Fitting a nanobody to ribosomal protein bL21

A surface that mixes exposed nonpolar side chains with charged ones poses a double problem: a binder must cover the former without leaving the latter short of water or partners. The target here, large ribosomal subunit protein bL21 from Beijerinckia indica subsp. indica, presented such a surface across its strands and loops.

Target sequence: MFAVIKTGGKQYSVAADDIITVMTLQGEPGDAVTFDSVLMLAGEGEPKIGAPFIAGATVSGEIVEQTRGPKVISFKKRRRQNSKRKRGHRQDLTLVKITGINA

Starting nanobody (VHH): QVQLQESGGGLVQAGGSLRLSCTYSGQSDSEYLMGWFRQAPGKERETVATINWEYGRTQYADAVKGRFTISRDNAKDTVYLEMNSLKPEDTAVYYCASFYEDDDGYGKLNWGQGTQVTVSS

Here is the predicted structure of the unmutated complex.
């Protein structure tokens, strides 16, 4: 069984025991987190699709680490005139271990 | 709205290999997942493998882990399922699917027409 969750404006496919890196969440390593924005559940039957989310479905996780992602390296040559030129900015991210999918 | 076309199914002996292809067109920013599903005779359709659109994360059903590989070739607008070490229990119609959000934020699922895979003993 796996689920698709939406958090921080992004979608993640997850199964129990996965470690995922998501947009930053509040908390400290060891804290439990619950994702209640479940877009899809897939398993042995037909996949369930949320409208917009599957009511009553949650995904449980535990914060592993608060971290930063890889540098966003901007070597693009003039993609747009008002594109921000930047050096090595990183987004705040959270590593989460998925502990269960509660349908 | 994406359109999906599967190919590559057929008859193969146990232990054999097949590669399924799913060509897609009309994709948009709202797609977040593509995958392969299968339906054996008398059973419900089940998930085989998925690939996340933005990050390329893959998920596999336990029954196919280590034997099947999902991949994507954006230059050819194609998602593949490489199936190795096939077993008779892999016999099913295999469907490609895409998941996207509509304008109201509702999740939508678009299915291909399916391709038959038959694994003989």
């Amino acid at each position: 069984m796996f689920a698709v969750i939406k958090t921080g404006g992004k979608q993640y496919s997850v199964a129990a025991d996965d470690i995922i890196t998501v947009m930053t969440l509040q908390g400290e390593p060891g804290d439990a987190v619950t994702f209640d924005s479940v877009l899809m559940l897939a398993g042995e039957g037909e996949p369930k699709i949320g409208a917009p989310f599957i009511a009553g479905a949650t995904v449980s996780g535990e914060i592993v680490e608060q971290t930063r992602g890889p540098k966003v390296i901007s070597f693009k040559k003039r993609r747009r005139q008002n594109s921000k030129r930047k050096r090595g900015h990183r987004q705040d991210l959270t590593l989460v271990k998925i502990t269960g999918i509660n349908a | 709205q994406v359109q999906l076309q599967e190919s590559g199914g057929g008859l193969v002996q146990a232990g054999g290999s097949l590669r399924l292809s799913c060509t897609y067109s009309g994709q948009s920013d709202s797609e977040y997942l593509m995958g392969w599903f299968r339906q054996a005779p008398g059973k419900e359709r089940e998930t085989v493998a998925t690939i996340n659109w933005e990050y390329g994360r893959t998920q596999y059903a336990d029954a196919v882990k280590g034997r099947f590989t999902i991949s994507r070739d954006n230059a050819k607008d194609t998602v593949y399922l490489e199936m190795n070490s096939l077993k008779p229990e892999d016999t099913a119609v295999y469907y490609c699917a895409s998941f996207y959000e509509d304008d109201d934020g509702y999740g939508k699922l678009n299915w291909g027409q399916g391709t038959q895979v038959t694994v003989s003993s």

All structures were predicted, and every binding outcome was computed from them rather than measured. Residues are numbered sequentially along each chain, not by an antibody scheme.

Initially, the binder's framework lay along target Gly43 to Pro47, while its loops CDR1, CDR2 and CDR3 covered the adjoining surface. Each mutant was made from the best design so far, the incumbent, and compared with it.

1. Gly107Pro replaced a CDR3 glycine that grazed target Ile49 and Gly50. The predicted outcome for engagement of the target was an improvement. Proline packed against target Leu39, Ile49, Gly50 and Pro52, probably covering nonpolar surface that glycine could not. This mutant became the incumbent.

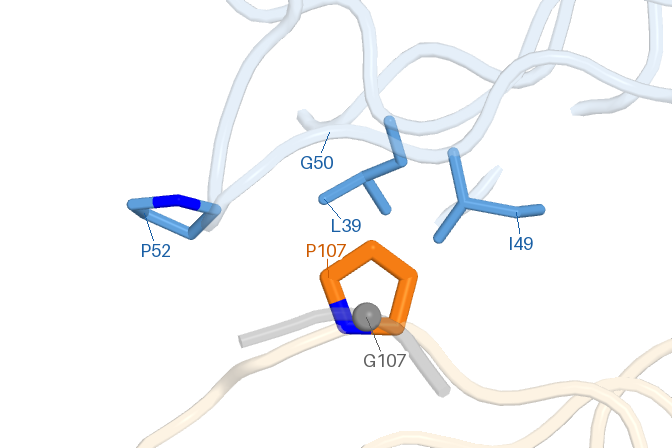
Gly107Pro beside target Leu39, Ile49, Gly50 and Pro52, with the old residue gray, the new orange and the target blue. Only one of the repeated predictions is pictured each time, with dashes for its possible hydrogen bonds; the description keeps to bonds found in a majority of the models.

2. Trp53Phe + Tyr55Thr + Phe99Val + Pro107Val changed two largely unengaged CDR2 residues, the new proline, and Phe99, which rested on target Val4, Leu39 and Met40. When these entered the incumbent, predicted binding declined sharply. No reliable pose emerged, so the contacts offered no explanation.

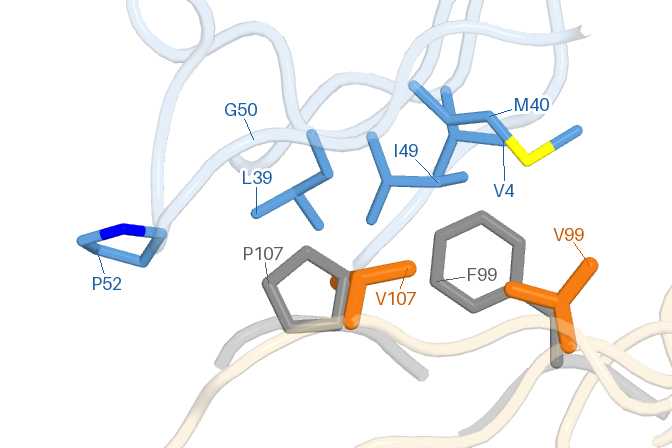
Pro107Val and Phe99Val with target Val4, Leu39, Met40 and Ile49.

3. Tyr55Arg altered a CDR2 residue that brushed target Lys10. Introduced into the binder, it gave a computed affinity that was roughly conserved. Arginine only skimmed target Tyr12 and Thr21, suggesting a peripheral position, and was not kept.

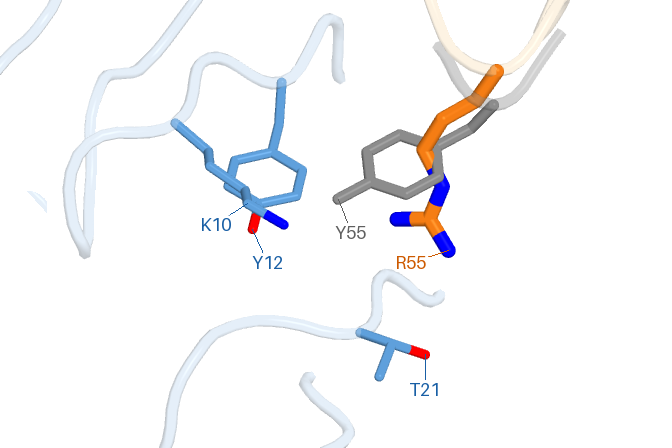
Tyr55Arg with target Lys10, Tyr12 and Thr21.

4. Leu33Tyr + Glu54Lys + Tyr55Trp + Phe99Leu involved the lightly engaged Leu33 and Tyr55, the salt bridge from Glu54 to target Lys10, and the nonpolar contacts of Phe99. The set was expected to weaken the complex. Tyr33 and Leu99 both met target Val4 and Met40, but Leu99 missed target Leu39, and Lys54 and Trp55 found no partner. The charge reversal may have contributed.

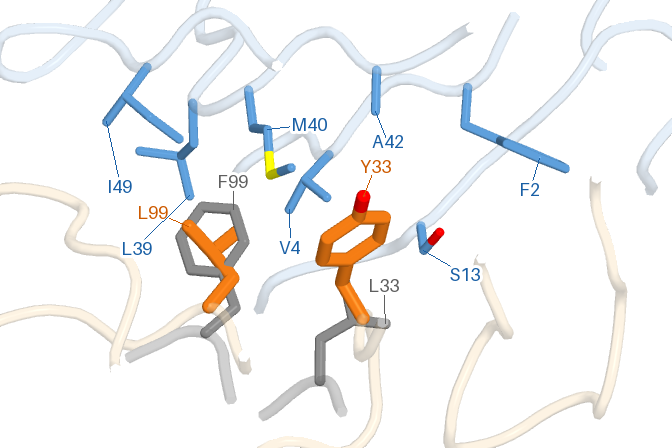
Phe99Leu and Leu33Tyr with target Phe2, Val4, Leu39 and Met40.

5. Tyr32Phe + Phe99Val + Lys108Leu changed a CDR1 tyrosine lying on target Gln11, the ring over target Val4, Leu39 and Met40, and an unengaged lysine. Compared with the incumbent, this binder showed a predicted gain in affinity. Phe32 reached target Val4 and Leu39 as well as Gln11, while Val99 and Leu33 covered target Met40. Phe32 apparently took over surface vacated at position 99, although no replacement was tested alone. All three were carried forward.

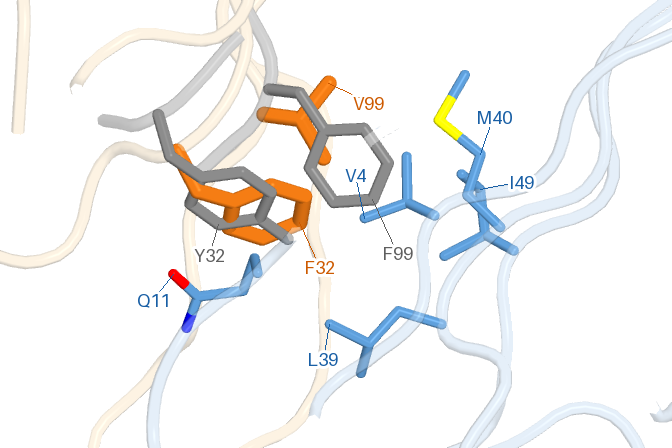
Tyr32Phe and Phe99Val with target Val4, Gln11, Leu39 and Met40.

6. Pro107Gly removed the ring seated against target Leu39, Ile49, Gly50 and Pro52. The modelled outcome for engagement was a large loss, with no dependable pose. Together with the first mutant, this suggested that proline's packing, and perhaps its stiffness, helped seat CDR3.

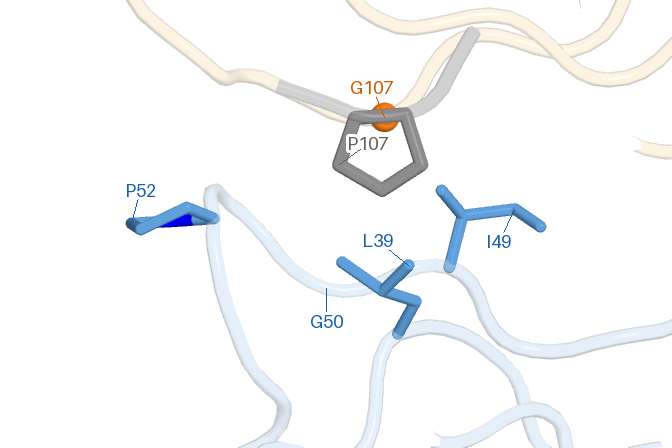
Pro107Gly with target Leu39, Ile49, Gly50 and Pro52.

7. Phe32Val + Tyr55His + Tyr106Leu exchanged rings that touched, respectively, target Val4, Gln11 and Leu39; target Tyr12; and target Ala51 and Pro52. With these introduced, predicted binding declined. Val32 kept only target Gln11 and His55 disengaged, whereas Leu106 retained its partners. Valine was probably too short to span the same surface.

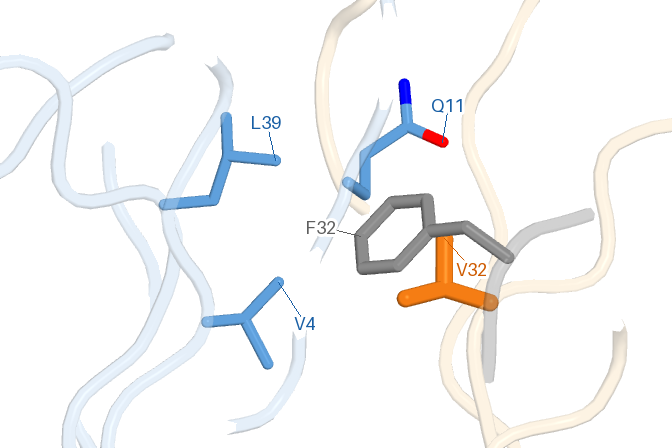
Phe32Val with target Val4, Gln11 and Leu39.

8. Phe32Trp + Leu33Phe + Tyr106Val enlarged the CDR1 pair over target Val4, Gln11, Leu39 and Met40, and shortened the residue on target Ala51 and Pro52. The resulting computed affinity was severely compromised. Trp32 ceded target Val4 to Phe33, Val106 made no lasting contact, and Glu101 stopped packing against target Lys6. Crowding in CDR1 and lost reach in CDR3 were both plausible causes.

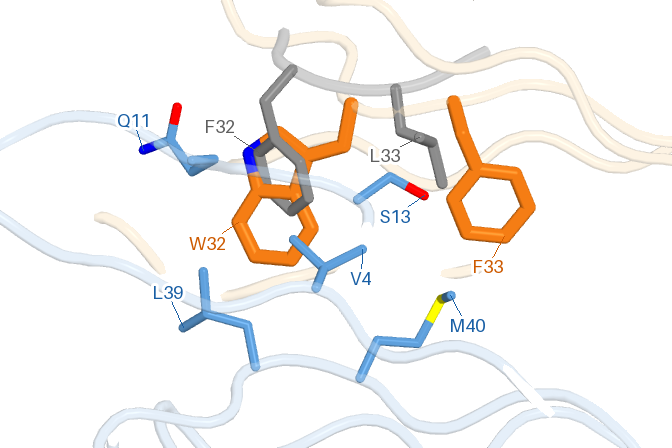
Phe32Trp and Leu33Phe with target Val4, Gln11, Leu39 and Met40.

9. Glu101Ile + Tyr106Gly + Pro107Ser + Leu109Gln reworked CDR3, where Glu101 formed a salt bridge with target Lys6 and a hydrogen bond with target Gln11, and the others covered target Leu39 and Ile49 to Pro52. These replacements were expected to weaken the complex greatly. The binder could not be placed reliably, possibly because so much nonpolar packing had been removed.

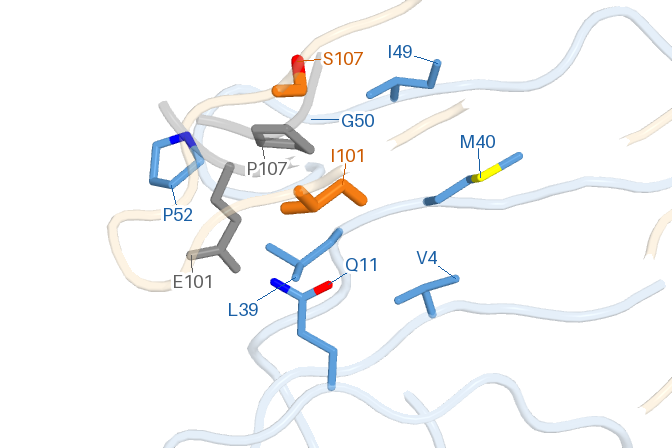
Glu101Ile and Pro107Ser with target Gln11, Leu39, Ile49 and Pro52.

10. Phe32Pro + Thr50Val + Gly105Leu + Pro107Val changed the packed rings at 32 and 107, a threonine on target Phe2, and a glycine grazing target Leu39 and Pro52. Against the incumbent, the mutant showed a large predicted loss of affinity. No trustworthy pose resulted. Proline at 32 removed an aromatic ring and might have distorted CDR1, but its share was unknown.

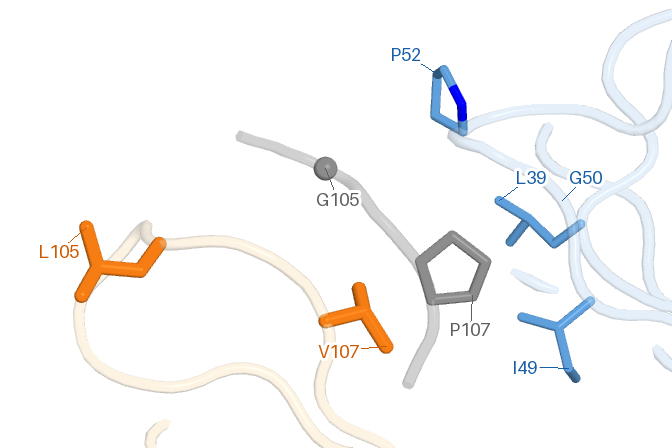
Pro107Val and Gly105Leu, laid onto the incumbent's pose, with target Leu39, Ile49, Gly50 and Pro52.

11. Phe32Leu + Tyr106Phe + Pro107Ile made nonpolar exchanges over target Val4, Gln11, Leu39 and Ile49 to Pro52. The computed outcome for engagement was a large loss. The binder shifted: Ile107 moved onto target Val4, Leu39 and Met40, Phe106 scarcely reached target Pro52, and Leu32 left target Gln11. Shape seemed to matter beyond nonpolar character alone.

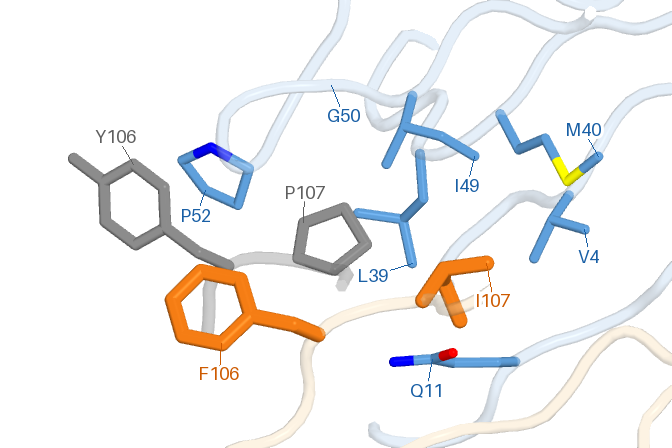
Pro107Ile and Tyr106Phe with target Val4, Leu39, Met40 and Pro52.

12. Leu33Ala + Tyr55Ile + Glu101Tyr + Leu109Asn replaced the partners of target Met40, Tyr12, Lys6 with Gln11, and Ile49, respectively. When they were introduced, modelled binding declined steeply. Without a credible pose, lost packing and lost charge pairing remained only possible explanations.

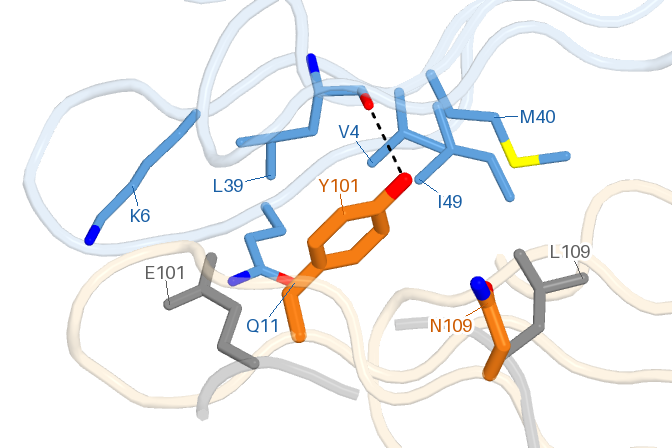
Glu101Tyr and Leu109Asn with target Lys6, Gln11, Met40 and Ile49.

13. Thr50Ser + Glu101Val + Pro107Val + Leu109Met altered the contact with target Phe2, the polar links to target Lys6 and Gln11, and the packing around target Ile49. Together they gave a predicted affinity that was improved. Ser50 stayed on target Phe2, Val101 lay against target Gln11, Val107 covered target Leu39, Met40 and Ile49, and Met109 spanned target Met40, Pro47 and Ile49. Phe32 traded target Leu39 for Tyr12 and Ser13. Broader packing apparently outweighed the lost salt bridges to target Lys6 and Lys10. All four replacements were retained.

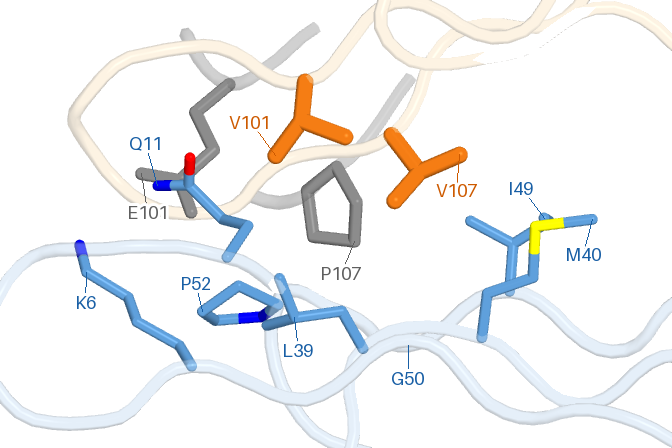
Pro107Val and Glu101Val with target Lys6, Gln11, Leu39, Met40 and Ile49.

14. Asp104Tyr changed a CDR3 residue in glancing contact with target Lys6 and Pro52. It was expected to leave the complex about as stable as before. Tyrosine touched the same residues just as lightly, presumably burying little surface, and the incumbent stood.

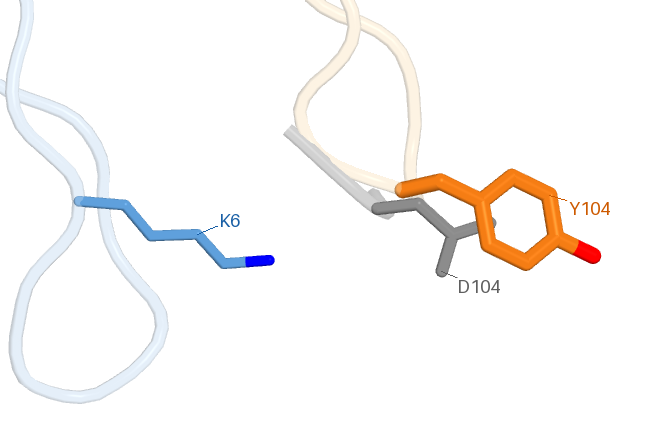
Asp104Tyr with target Lys6.

15. Phe32Thr + Val99Phe + Val101Ile + Gly105Phe replaced the ring across target Val4 and Gln11 to Ser13, the valines on target Met40 and Gln11, and a marginally engaged glycine. Relative to the incumbent, this binder showed a computed loss of affinity. Phe99 added target Pro47, Ile101 kept target Gln11, and Phe105 reached target Lys6, Gly9, Lys10 and Leu39. However, Thr32 disengaged and Met109 left target Met40, losses the new packing apparently could not repay.

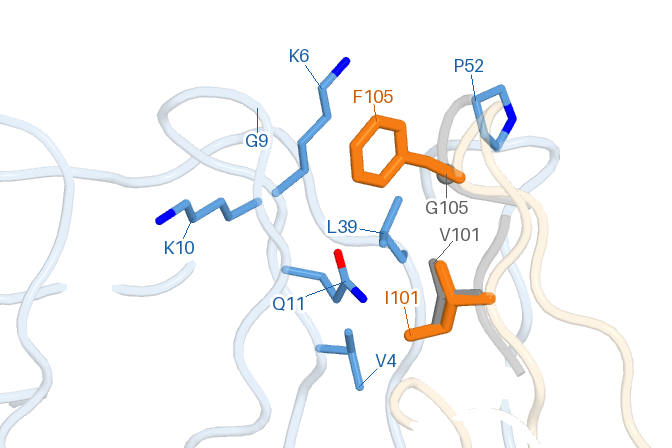
Gly105Phe and Val101Ile with target Lys6, Gly9, Lys10, Gln11 and Leu39.

16. Glu31Ile + Tyr55Arg + Asp103Tyr changed two residues without stable contacts and an aspartate whose backbone hydrogen-bonded to target Lys6. The predicted outcome for engagement was an improvement. Ile31 and Arg55 remained unengaged, Tyr103 kept the backbone bond, and Asn52 gained a hydrogen bond to target Ser13, while Thr47 left target Ala42. These contacts did not clearly explain the gain. The mutant became the incumbent.

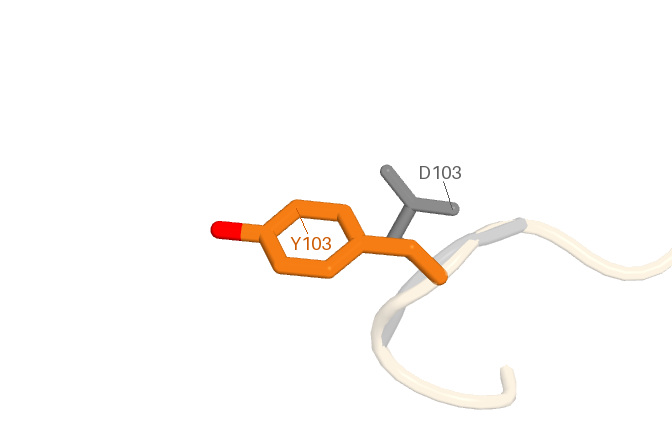
Asp103Tyr, with no target residue near enough to be drawn.

17. Phe32Leu + Leu33Ile + Tyr103Thr altered the ring across target Val4 and Gln11 to Ser13, its neighbor on target Phe2, and the residue bonded to target Lys6. On their introduction, predicted binding declined sharply. Leu32 packed only against target Val4, with a backbone bond to target Ser13; Ile33 met target Phe2 and Ser13; and Thr103 disengaged. A new salt bridge from Arg55 to target Asp18 seemingly could not offset the losses.

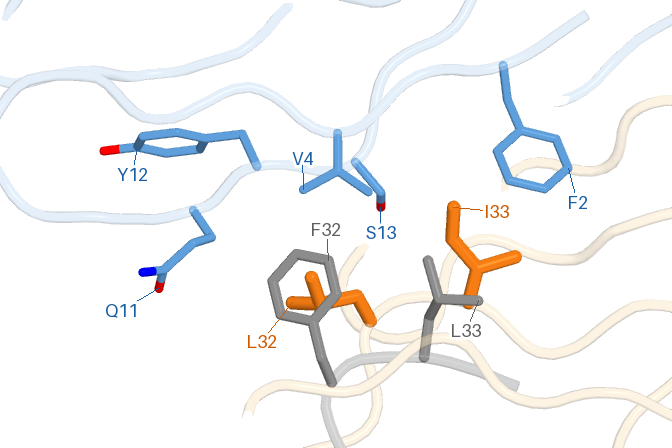
Phe32Leu and Leu33Ile with target Phe2, Val4, Gln11, Tyr12 and Ser13.

18. Leu33Arg + Asn52Ser + Val99Thr + Val101Ser replaced the partners of target Phe2, Ser13, Met40 and Gln11, respectively. The modelled affinity was greatly compromised. Arg33 formed a salt bridge with target Asp18, Thr99 stayed on target Met40, and Ser101 hydrogen-bonded to target Gln11, but Ser52 lost contact and the binder moved. The new polar bonds may not have repaid the cost of shedding water.

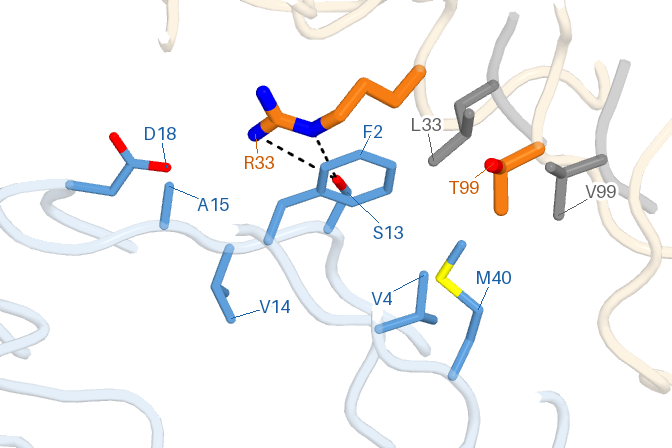
Leu33Arg and Val99Thr with target Phe2, Ser13, Asp18 and Met40.

The best design overall was mutant 16, predicted to bind far better than the starting nanobody. It carried Glu31Ile + Tyr32Phe + Thr50Ser + Tyr55Arg + Phe99Val + Glu101Val + Asp103Tyr + Gly107Val + Lys108Leu + Leu109Met.

Final sequence: QVQLQESGGGLVQAGGSLRLSCTYSGQSDSIFLMGWFRQAPGKERETVASINWERGRTQYADAVKGRFTISRDNAKDTVYLEMNSLKPEDTAVYYCASVYVDYDGYVLMNWGQGTQVTVSS

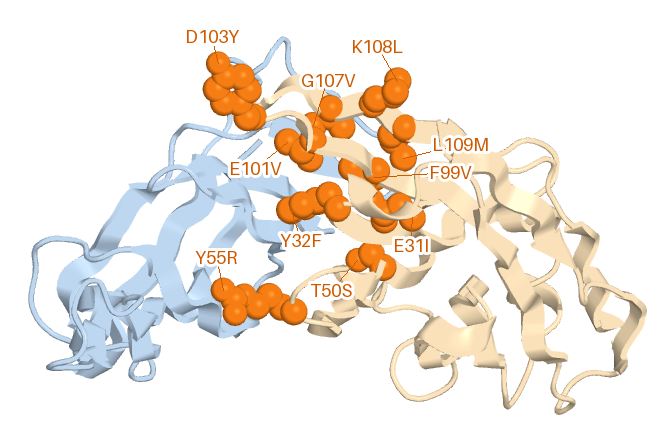
The whole final complex, with the target pale blue, the binder pale orange and side chains that differ from the start as orange spheres.

The predictions favored closely fitted nonpolar packing. In CDR1, that meant phenylalanine at 32 across target Val4 and Gln11 to Ser13, with leucine at 33 on target Phe2. In CDR3, it meant valine at 99, a compact proline or valine at 107 and methionine at 109, together covering target Leu39, Met40, Pro47 and Ile49, plus tyrosine at 106 on target Ala51 and Pro52. Most of these preferences came from combined replacements, and context mattered: Val107 appeared in one improved mutant and two much poorer ones.

Around this core, the favored design kept framework Phe37 and Trp111 on target Pro47, Arg45 paired with target Glu46, and hydrogen bonds from Thr47, Asn52 and Gln59 to target Gly43, Ser13 and Asp18. Binder positions 55 and 104 tolerated the single replacements tried, and salt bridges to target Lys6 and Lys10 were dispensable when packing grew. The predictions disfavored glycine at 107, every combination that replaced Phe32, and combinations that put polar side chains at 33, 99, 107 or 109, against the target's nonpolar surface.